# Minibinder changes against a bacterial peptidase S9 protein

The target is a peptidase S9 prolyl oligopeptidase catalytic domain-containing protein from an unclassified bacterium, and the sequence may cover just one domain.

Target sequence: MDLSLSVAGAQPAGLRCLHPALVAEGFMDPDRLGFTGYSYGGLMTNVVVSRTERFKAAVSIAGIWNYVSAMGQNNPQLFIDSYDRPWDADLQRMWEHSPASRANRITTPTLIMHGTEDHPVDPRQSIEMFSYLQMNGVPSRLVLYPGEGHGINTPSHMIDYQTRELQWFRHYVLGDEEAEGAEPPVPVE

The 65-residue starting minibinder: SDDDYKNIILILKADEYGELFFRVTTKKGIWEQKIDPKEVEHYIEYINDKGEARILPVELDVSFN

Predicted complex (target, then binder):
């Protein structure tokens, strides 16, 4: 598996020429764009924010952040197949392919969510990402769901993370200042 | 209705397999469509400086070797 990812973002052509009637009808501002992903899509989210400022907000769920630390945490075979064993590997290349290596480039407000019992992807990947974003003053939040594995599947936790995702996008994509953290988690029986 | 579309949020979503979806979130609901990374179907229509309707492409190049 090739763990390298790239993002090809185009400047929105013609945004400068949007017709007022289409804008008034809620026809889109293409700058109102977010990115979200889970598991491999969480890694893709981490890569995306590390390589482009195209998105106004991001939500990363259970994603790998740093290949060098992840290799020793939970699934070394995944990285051995691409990079060889640690003592034979080109660790600089592993680092350069990791979104963590470009953390100083990230400006996108990012919500980071993870289950505390995730064995395929250690929650320390999300904790490390959060720490890096906080070091650089990036608007960010970490939410850990007790007892959840690689998926957030308990009904009350599902409602919570979906609510937080929506609030995050409303706040940073639409500029809705009352959305961020305004709604408490919805209890589930 | 036309007021509902003023709060549209566009989201590119990647699932656990790296499959890409285009999500449109409105006050009326959420709609998702799976997309080919090379050919992104837009839910944004705009009028260029010549008065012509165009669709804004969103390109995301993702490789999985």

The site centres on the target strand G34–Y38, which pairs with the binder's first strand through backbone hydrogen bonds. Nearby, the target's F35, M44 and F55 form one nonpolar patch, and its F169, V173 and L174 form another. All structures and binding effects here are computed, not measured. Each candidate is compared with the current lead, initially the starting design.

## I11K and L60K

Binder I11 rests against the target's F35, T36 and F169, and binder L60 against its V7, F35 and V48. With both changed to lysine, the predicted association seems to deteriorate sharply. No reliable bound arrangement emerges. Placing charges against these largely nonpolar surfaces is probably costly, though either change could be responsible.

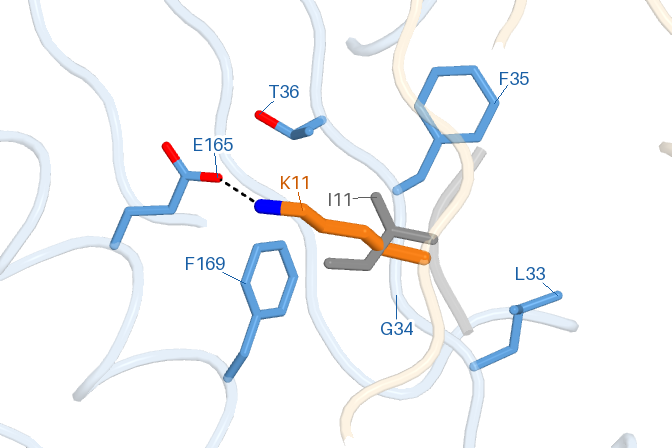
I11K near target F35, T36 and F169, with the old side chain gray, the new one orange and target residues blue. The close-ups each come from a single predicted structure, whose polar contacts are dashed; the text goes by what most predictions agree on, which may be fewer bonds.

## A14L and E16D

Binder A14 sits against the target's F35, G41 and M44, its backbone bonded to T36 and Y38. Binder E16 touches and backbone-bonds to target Y38. Predicted binding after these changes is tentatively much reduced. The binder has no dependable placement. Leucine may crowd the space around alanine, while the shorter aspartate may lie less well against the tyrosine.

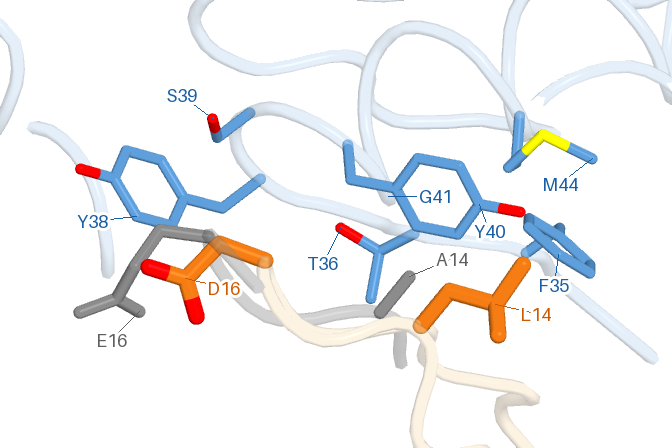
A14L and E16D with target F35, Y38, G41 and M44.

## I44M and N48Y

Neither I44 nor N48, on the binder's fourth strand, contacts the target consistently. The prediction for this pair is probably no real difference in affinity, and the current lead stays. In a shifted pose, the methionine meets target L33, and the tyrosine lies against target P30 and R54, hydrogen-bonding to the latter. Binder N7 gains target L174, but binder L60 and V62 lose target F35 and M44, respectively. Gains and losses may cancel.

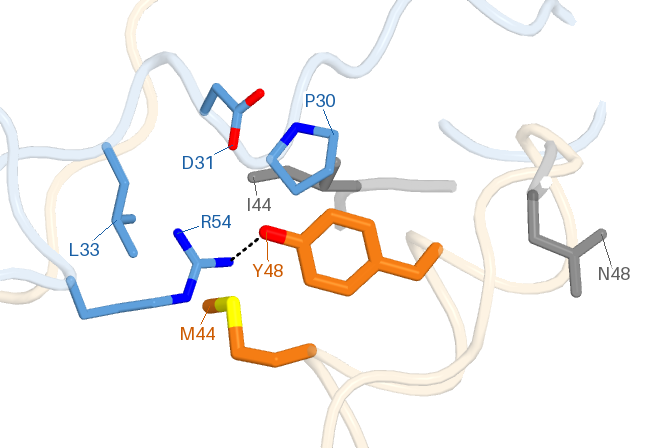
I44M and N48Y near target P30, L33 and R54, with the old binder superimposed on the candidate's pose.

## D15W and D49I

Binder D15 makes a backbone hydrogen bond to target G41, while the loop residue D49 has no lasting target contact. With D15W and D49I, the modelled association seems to deteriorate. The complex is too uncertain to assign contacts. Trading charged residues for bulky nonpolar ones may disturb the strand end or the loop.

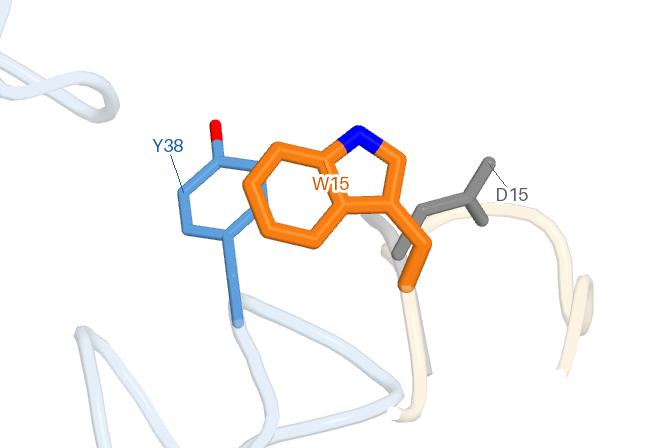
D15W beside target Y38.

## L12P and L20K

Binder L12 backbone-bonds to the target's G34 and T36 and lies against its F35 and F55. Binder L20 touches target M44. Computed binding after these changes is tentatively far weaker. No convincing complex forms. Proline lacks the backbone NH used in strand pairing, making it a likely cause, although lysine also removes a nonpolar partner for the methionine.

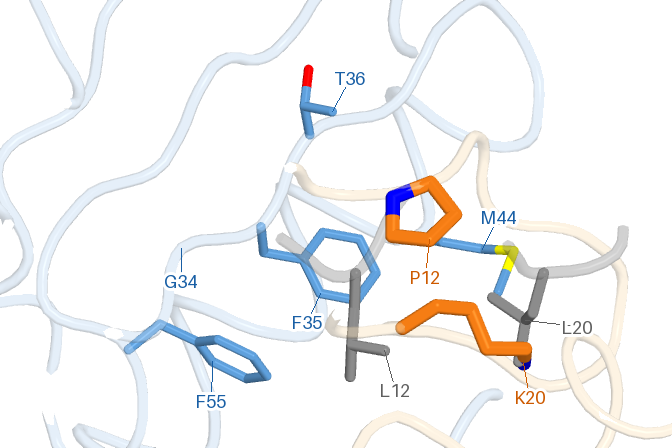
L12P and L20K near target G34, F35, T36, M44 and F55, with the candidate superimposed on the earlier pose.

## I8T

Binder I8, in the loop before the first strand, only grazes the target's M28 and L174. The prediction for I8T is probably a large gain in affinity, and this candidate becomes the current lead. Threonine brushes target R32 and L174, and the pose shifts. Binder Y5 gains a backbone hydrogen bond to target R32, while binder L60 and V62 lose target F35 and M44. The gain belongs to this change alone, but the contacts do not explain its size. A smaller, polar residue may suit this loop better.

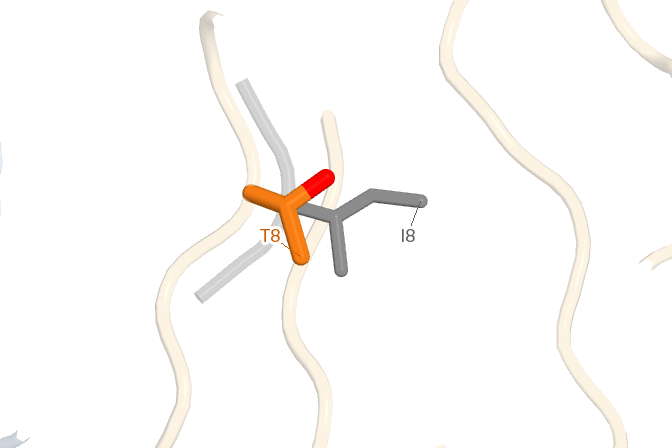
I8T, with the old binder superimposed on the candidate's pose and no target residue close enough to draw.

## E16W and L60Y

In the current lead, binder E16 touches target Y38, and binder L60 has no persistent partner on the target. With E16W and L60Y, the predicted association seems to deteriorate. The pose moves, and tryptophan reaches the target's Y38, S39, H150 and G151, with a backbone bond to its Y40. The new tyrosine finds no steady partner. The wider contact does not explain the loss, which may reflect poorer seating of the binder.

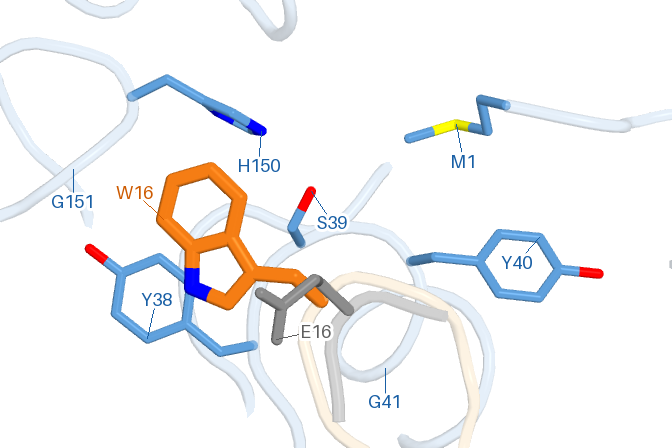
E16W among target Y38, S39, Y40, H150 and G151.

## K13M, L20F and D61N

Binder K13 lies against target T36, binder L20 skims target M44, and binder D61 makes no regular contact. Modelled binding after these changes is tentatively much reduced. The binder's position cannot be established. Removing charges or enlarging residue 20 might disturb its sheet, but the effects cannot be separated.

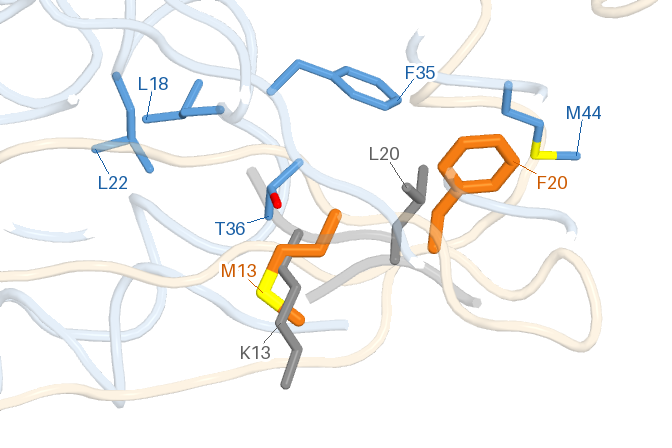
L20F and K13M with target F35, T36 and M44.

## E16D and L60E

Binder E16 rests against target Y38, whereas binder L60 lacks a stable target contact. The prediction here is probably a large loss in affinity. No trustworthy pose results. Both candidates containing E16D fare badly, suggesting that glutamate's length matters, but each carries another change. Glutamate at binder position 60 may also be unfavorable in its own right.

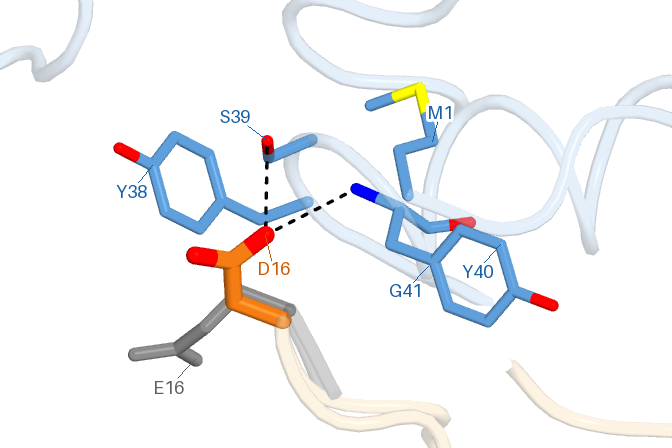
E16D near target Y38, S39 and Y40.

## I11P and V62I

Binder I11 contacts the target's F35, T36 and F169, while binder V62 no longer engages the target consistently. With I11P and V62I, the computed association seems to deteriorate severely. The bound arrangement is unresolved. Proline probably distorts the pairing strand and, like the earlier lysine, replaces a side chain well suited to this surface. V62I is chemically milder but is not tested alone.

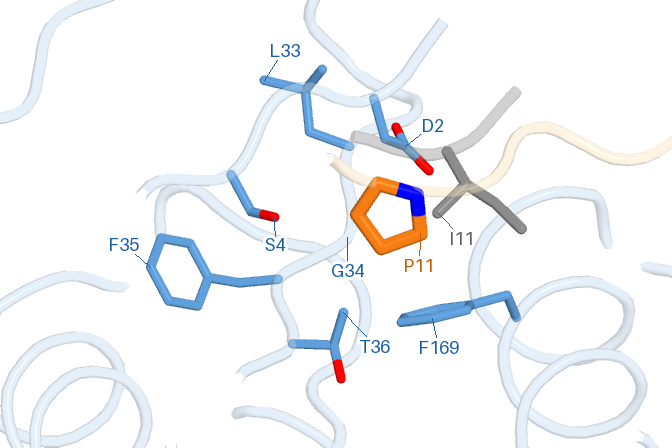
I11P beside target F35, T36 and F169.

## A14I and V58L

Binder A14 fits against the target's F35, G41 and M44, and binder V58 has no sustained contact. Predicted binding after these changes is tentatively reduced. Isoleucine retains alanine's contacts, including the backbone bonds to target T36 and Y38, and adds target Y40, but the pose shifts. Leucine gains no partner. Together with A14L, this suggests limited room at position 14, though neither change is isolated.

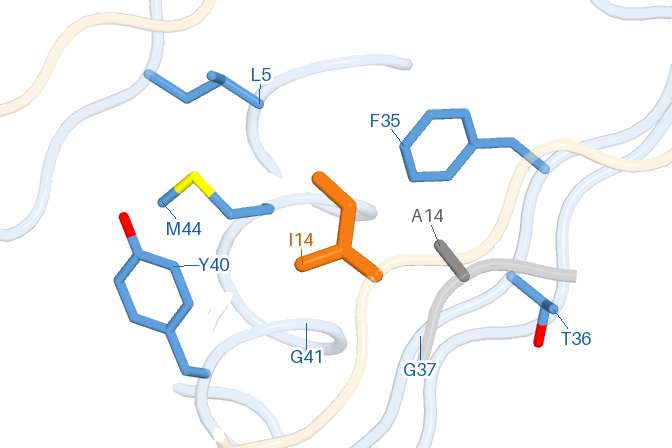
A14I among target F35, Y40, G41 and M44.

## N7G, I9L and Y43R

Binder N7 lightly touches target L174, and binder I9 lies against the target's F169, R170, V173 and L174. Binder Y43 has no steady contact. The prediction is probably a gain in affinity, and these changes join I8T in the current lead. Glycine grazes target R170 and L174, leucine keeps the nonpolar partners but loses R170, and arginine remains unengaged. Binder Y5 loses its bond to target R32. Better leucine fit or a more flexible loop could help, but the contacts identify no clear cause.

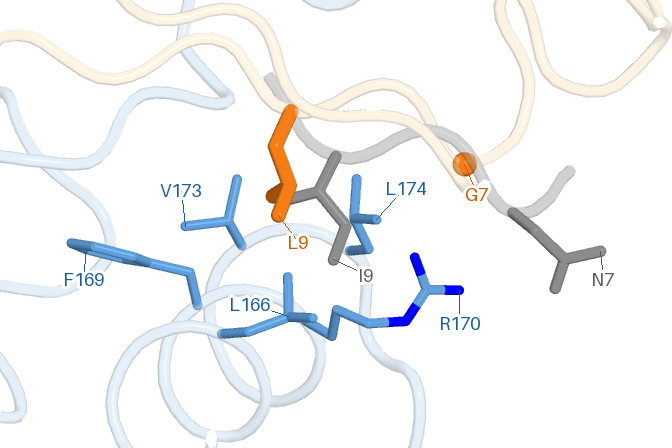
I9L and N7G near target F169, R170, V173 and L174.

## G7W and D61Y

Binder G7 makes only glancing contact with target R170 and L174. Binder D61 now touches and backbone-bonds to target G14. With G7W and D61Y, the predicted association seems to hold, and the current lead is retained. Tryptophan settles against target R170, and tyrosine preserves the backbone bond but loses the close packing. Binder Y5 gains target G26, and binder L56 gains target L22. Position 7 appears tolerant of size, so glycine's flexibility is unlikely to be essential.

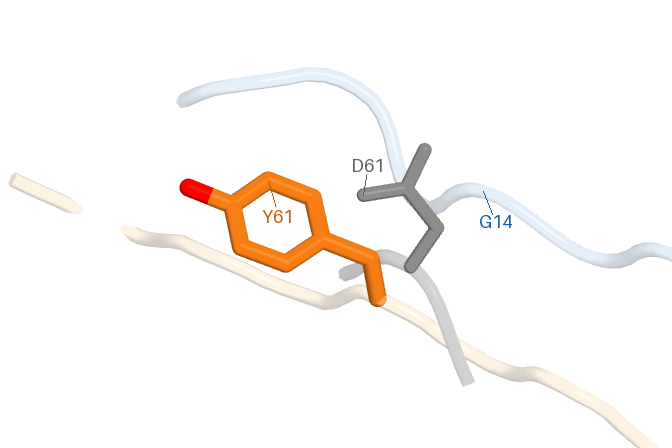
D61Y beside target G14.

## D2F and W31K

Binder D2 touches target F27, while W31, on the binder's third strand, has no consistent target contact. Computed binding after these changes is tentatively improved, and both enter the current lead. Phenylalanine lies against target E25, and lysine finds no partner. Binder F22 gains target L33, while binder L10 loses it and binder I11 loses target F35. Removing a negative charge near the target's glutamate may help, though W31K could contribute indirectly.

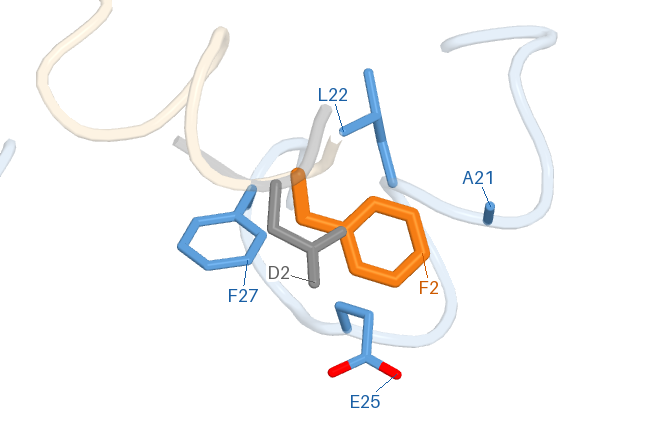
D2F near target L22, E25 and F27.

## F2Y, L12R and F64V

Binder F2 contacts target E25, and binder L12 rests against target F35 and F55. Binder F64 now lies among the target's P12, F35, M44 and V48. The prediction is probably a large loss in affinity. In a shifted pose, tyrosine meets target L22 and F27. Arginine keeps the backbone bonds and aromatic neighbors and adds target P12. Valine has no steady contact, and binder F22 loses target L33. A charge in the nonpolar patch and the missing aromatic ring are both plausible causes.

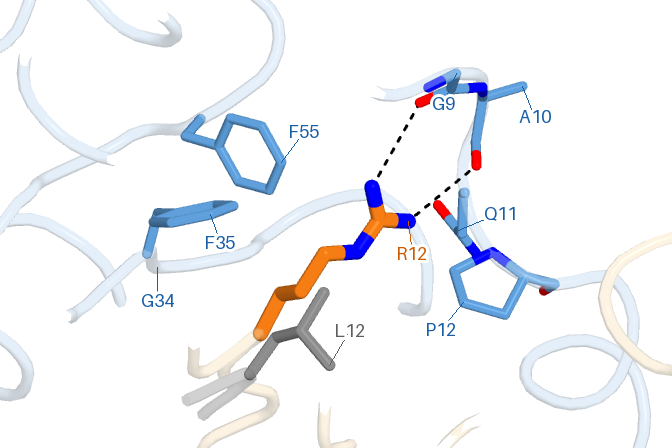
L12R among target P12, G34, F35 and F55.

## L60F and S63P

Binder L60 now lies against target L15, and binder S63 backbone-bonds to target Q11. With L60F and S63P, the modelled association seems to deteriorate greatly. The binder adopts a different pose, with phenylalanine against target V47 and proline against target F79 and Y83. Proline probably disrupts the fifth strand's pairing, and the larger ring may also fit poorly.

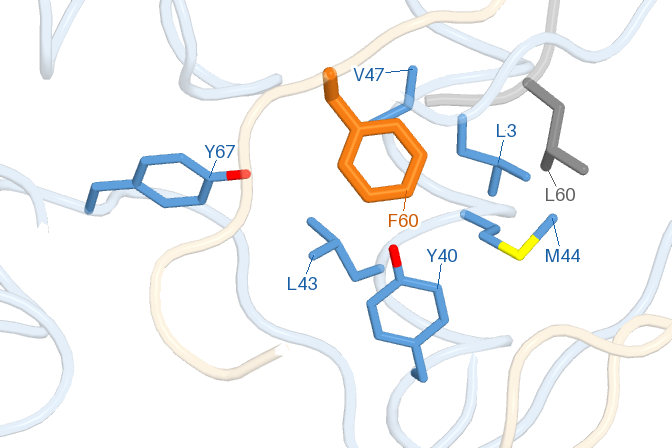
L60F near target L43, M44 and V47, with the old binder superimposed on the candidate's pose.

## What the predictions favor

The best design carries D2F, N7G, I8T, I9L, W31K and Y43R. Its modelled interface is confident, and its predicted binding is far better than the start's.

Final sequence: SFDDYKGTLLILKADEYGELFFRVTTKKGIKEQKIDPKEVEHRIEYINDKGEARILPVELDVSFN

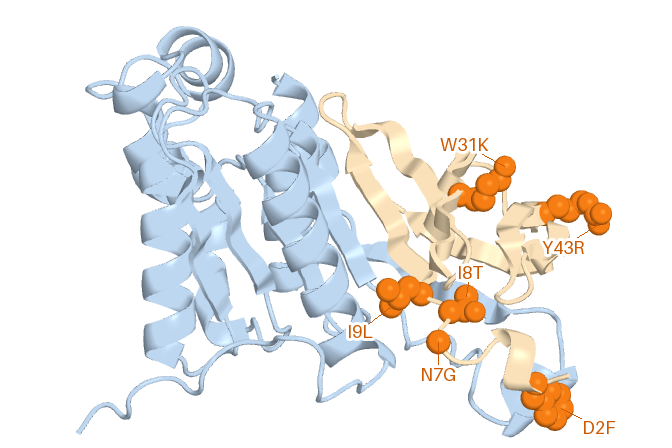
The whole final complex, with the target pale blue, the binder pale orange and side chains that differ from the start as orange spheres.

The predictions favor backbone pairing along two binder strands. Binder L10, L12 and A14 pair with target G34, T36 and Y38, while binder P57, E59, D61 and S63 pair along the target's Q11–L18 stretch.

Nonpolar side chains support this framework. Binder L9 and I11 cover the region around target F169, binder L12 and F64 flank target F35, and binder F22, V58 and L60 meet target L15. Binder R23 and E59 form salt bridges with target E165 and R16, respectively. The preferred binder keeps a small alanine at 14, glutamate at 16 and threonine at 8, the only change tested alone.

Although most evidence comes from combined changes, the predictions argue against proline at binder positions 11, 12 and 63, charge at 11, 12 and 60, extra bulk at 14, and a smaller side chain at 64. Additional contacts alone do not ensure better predicted binding to this target.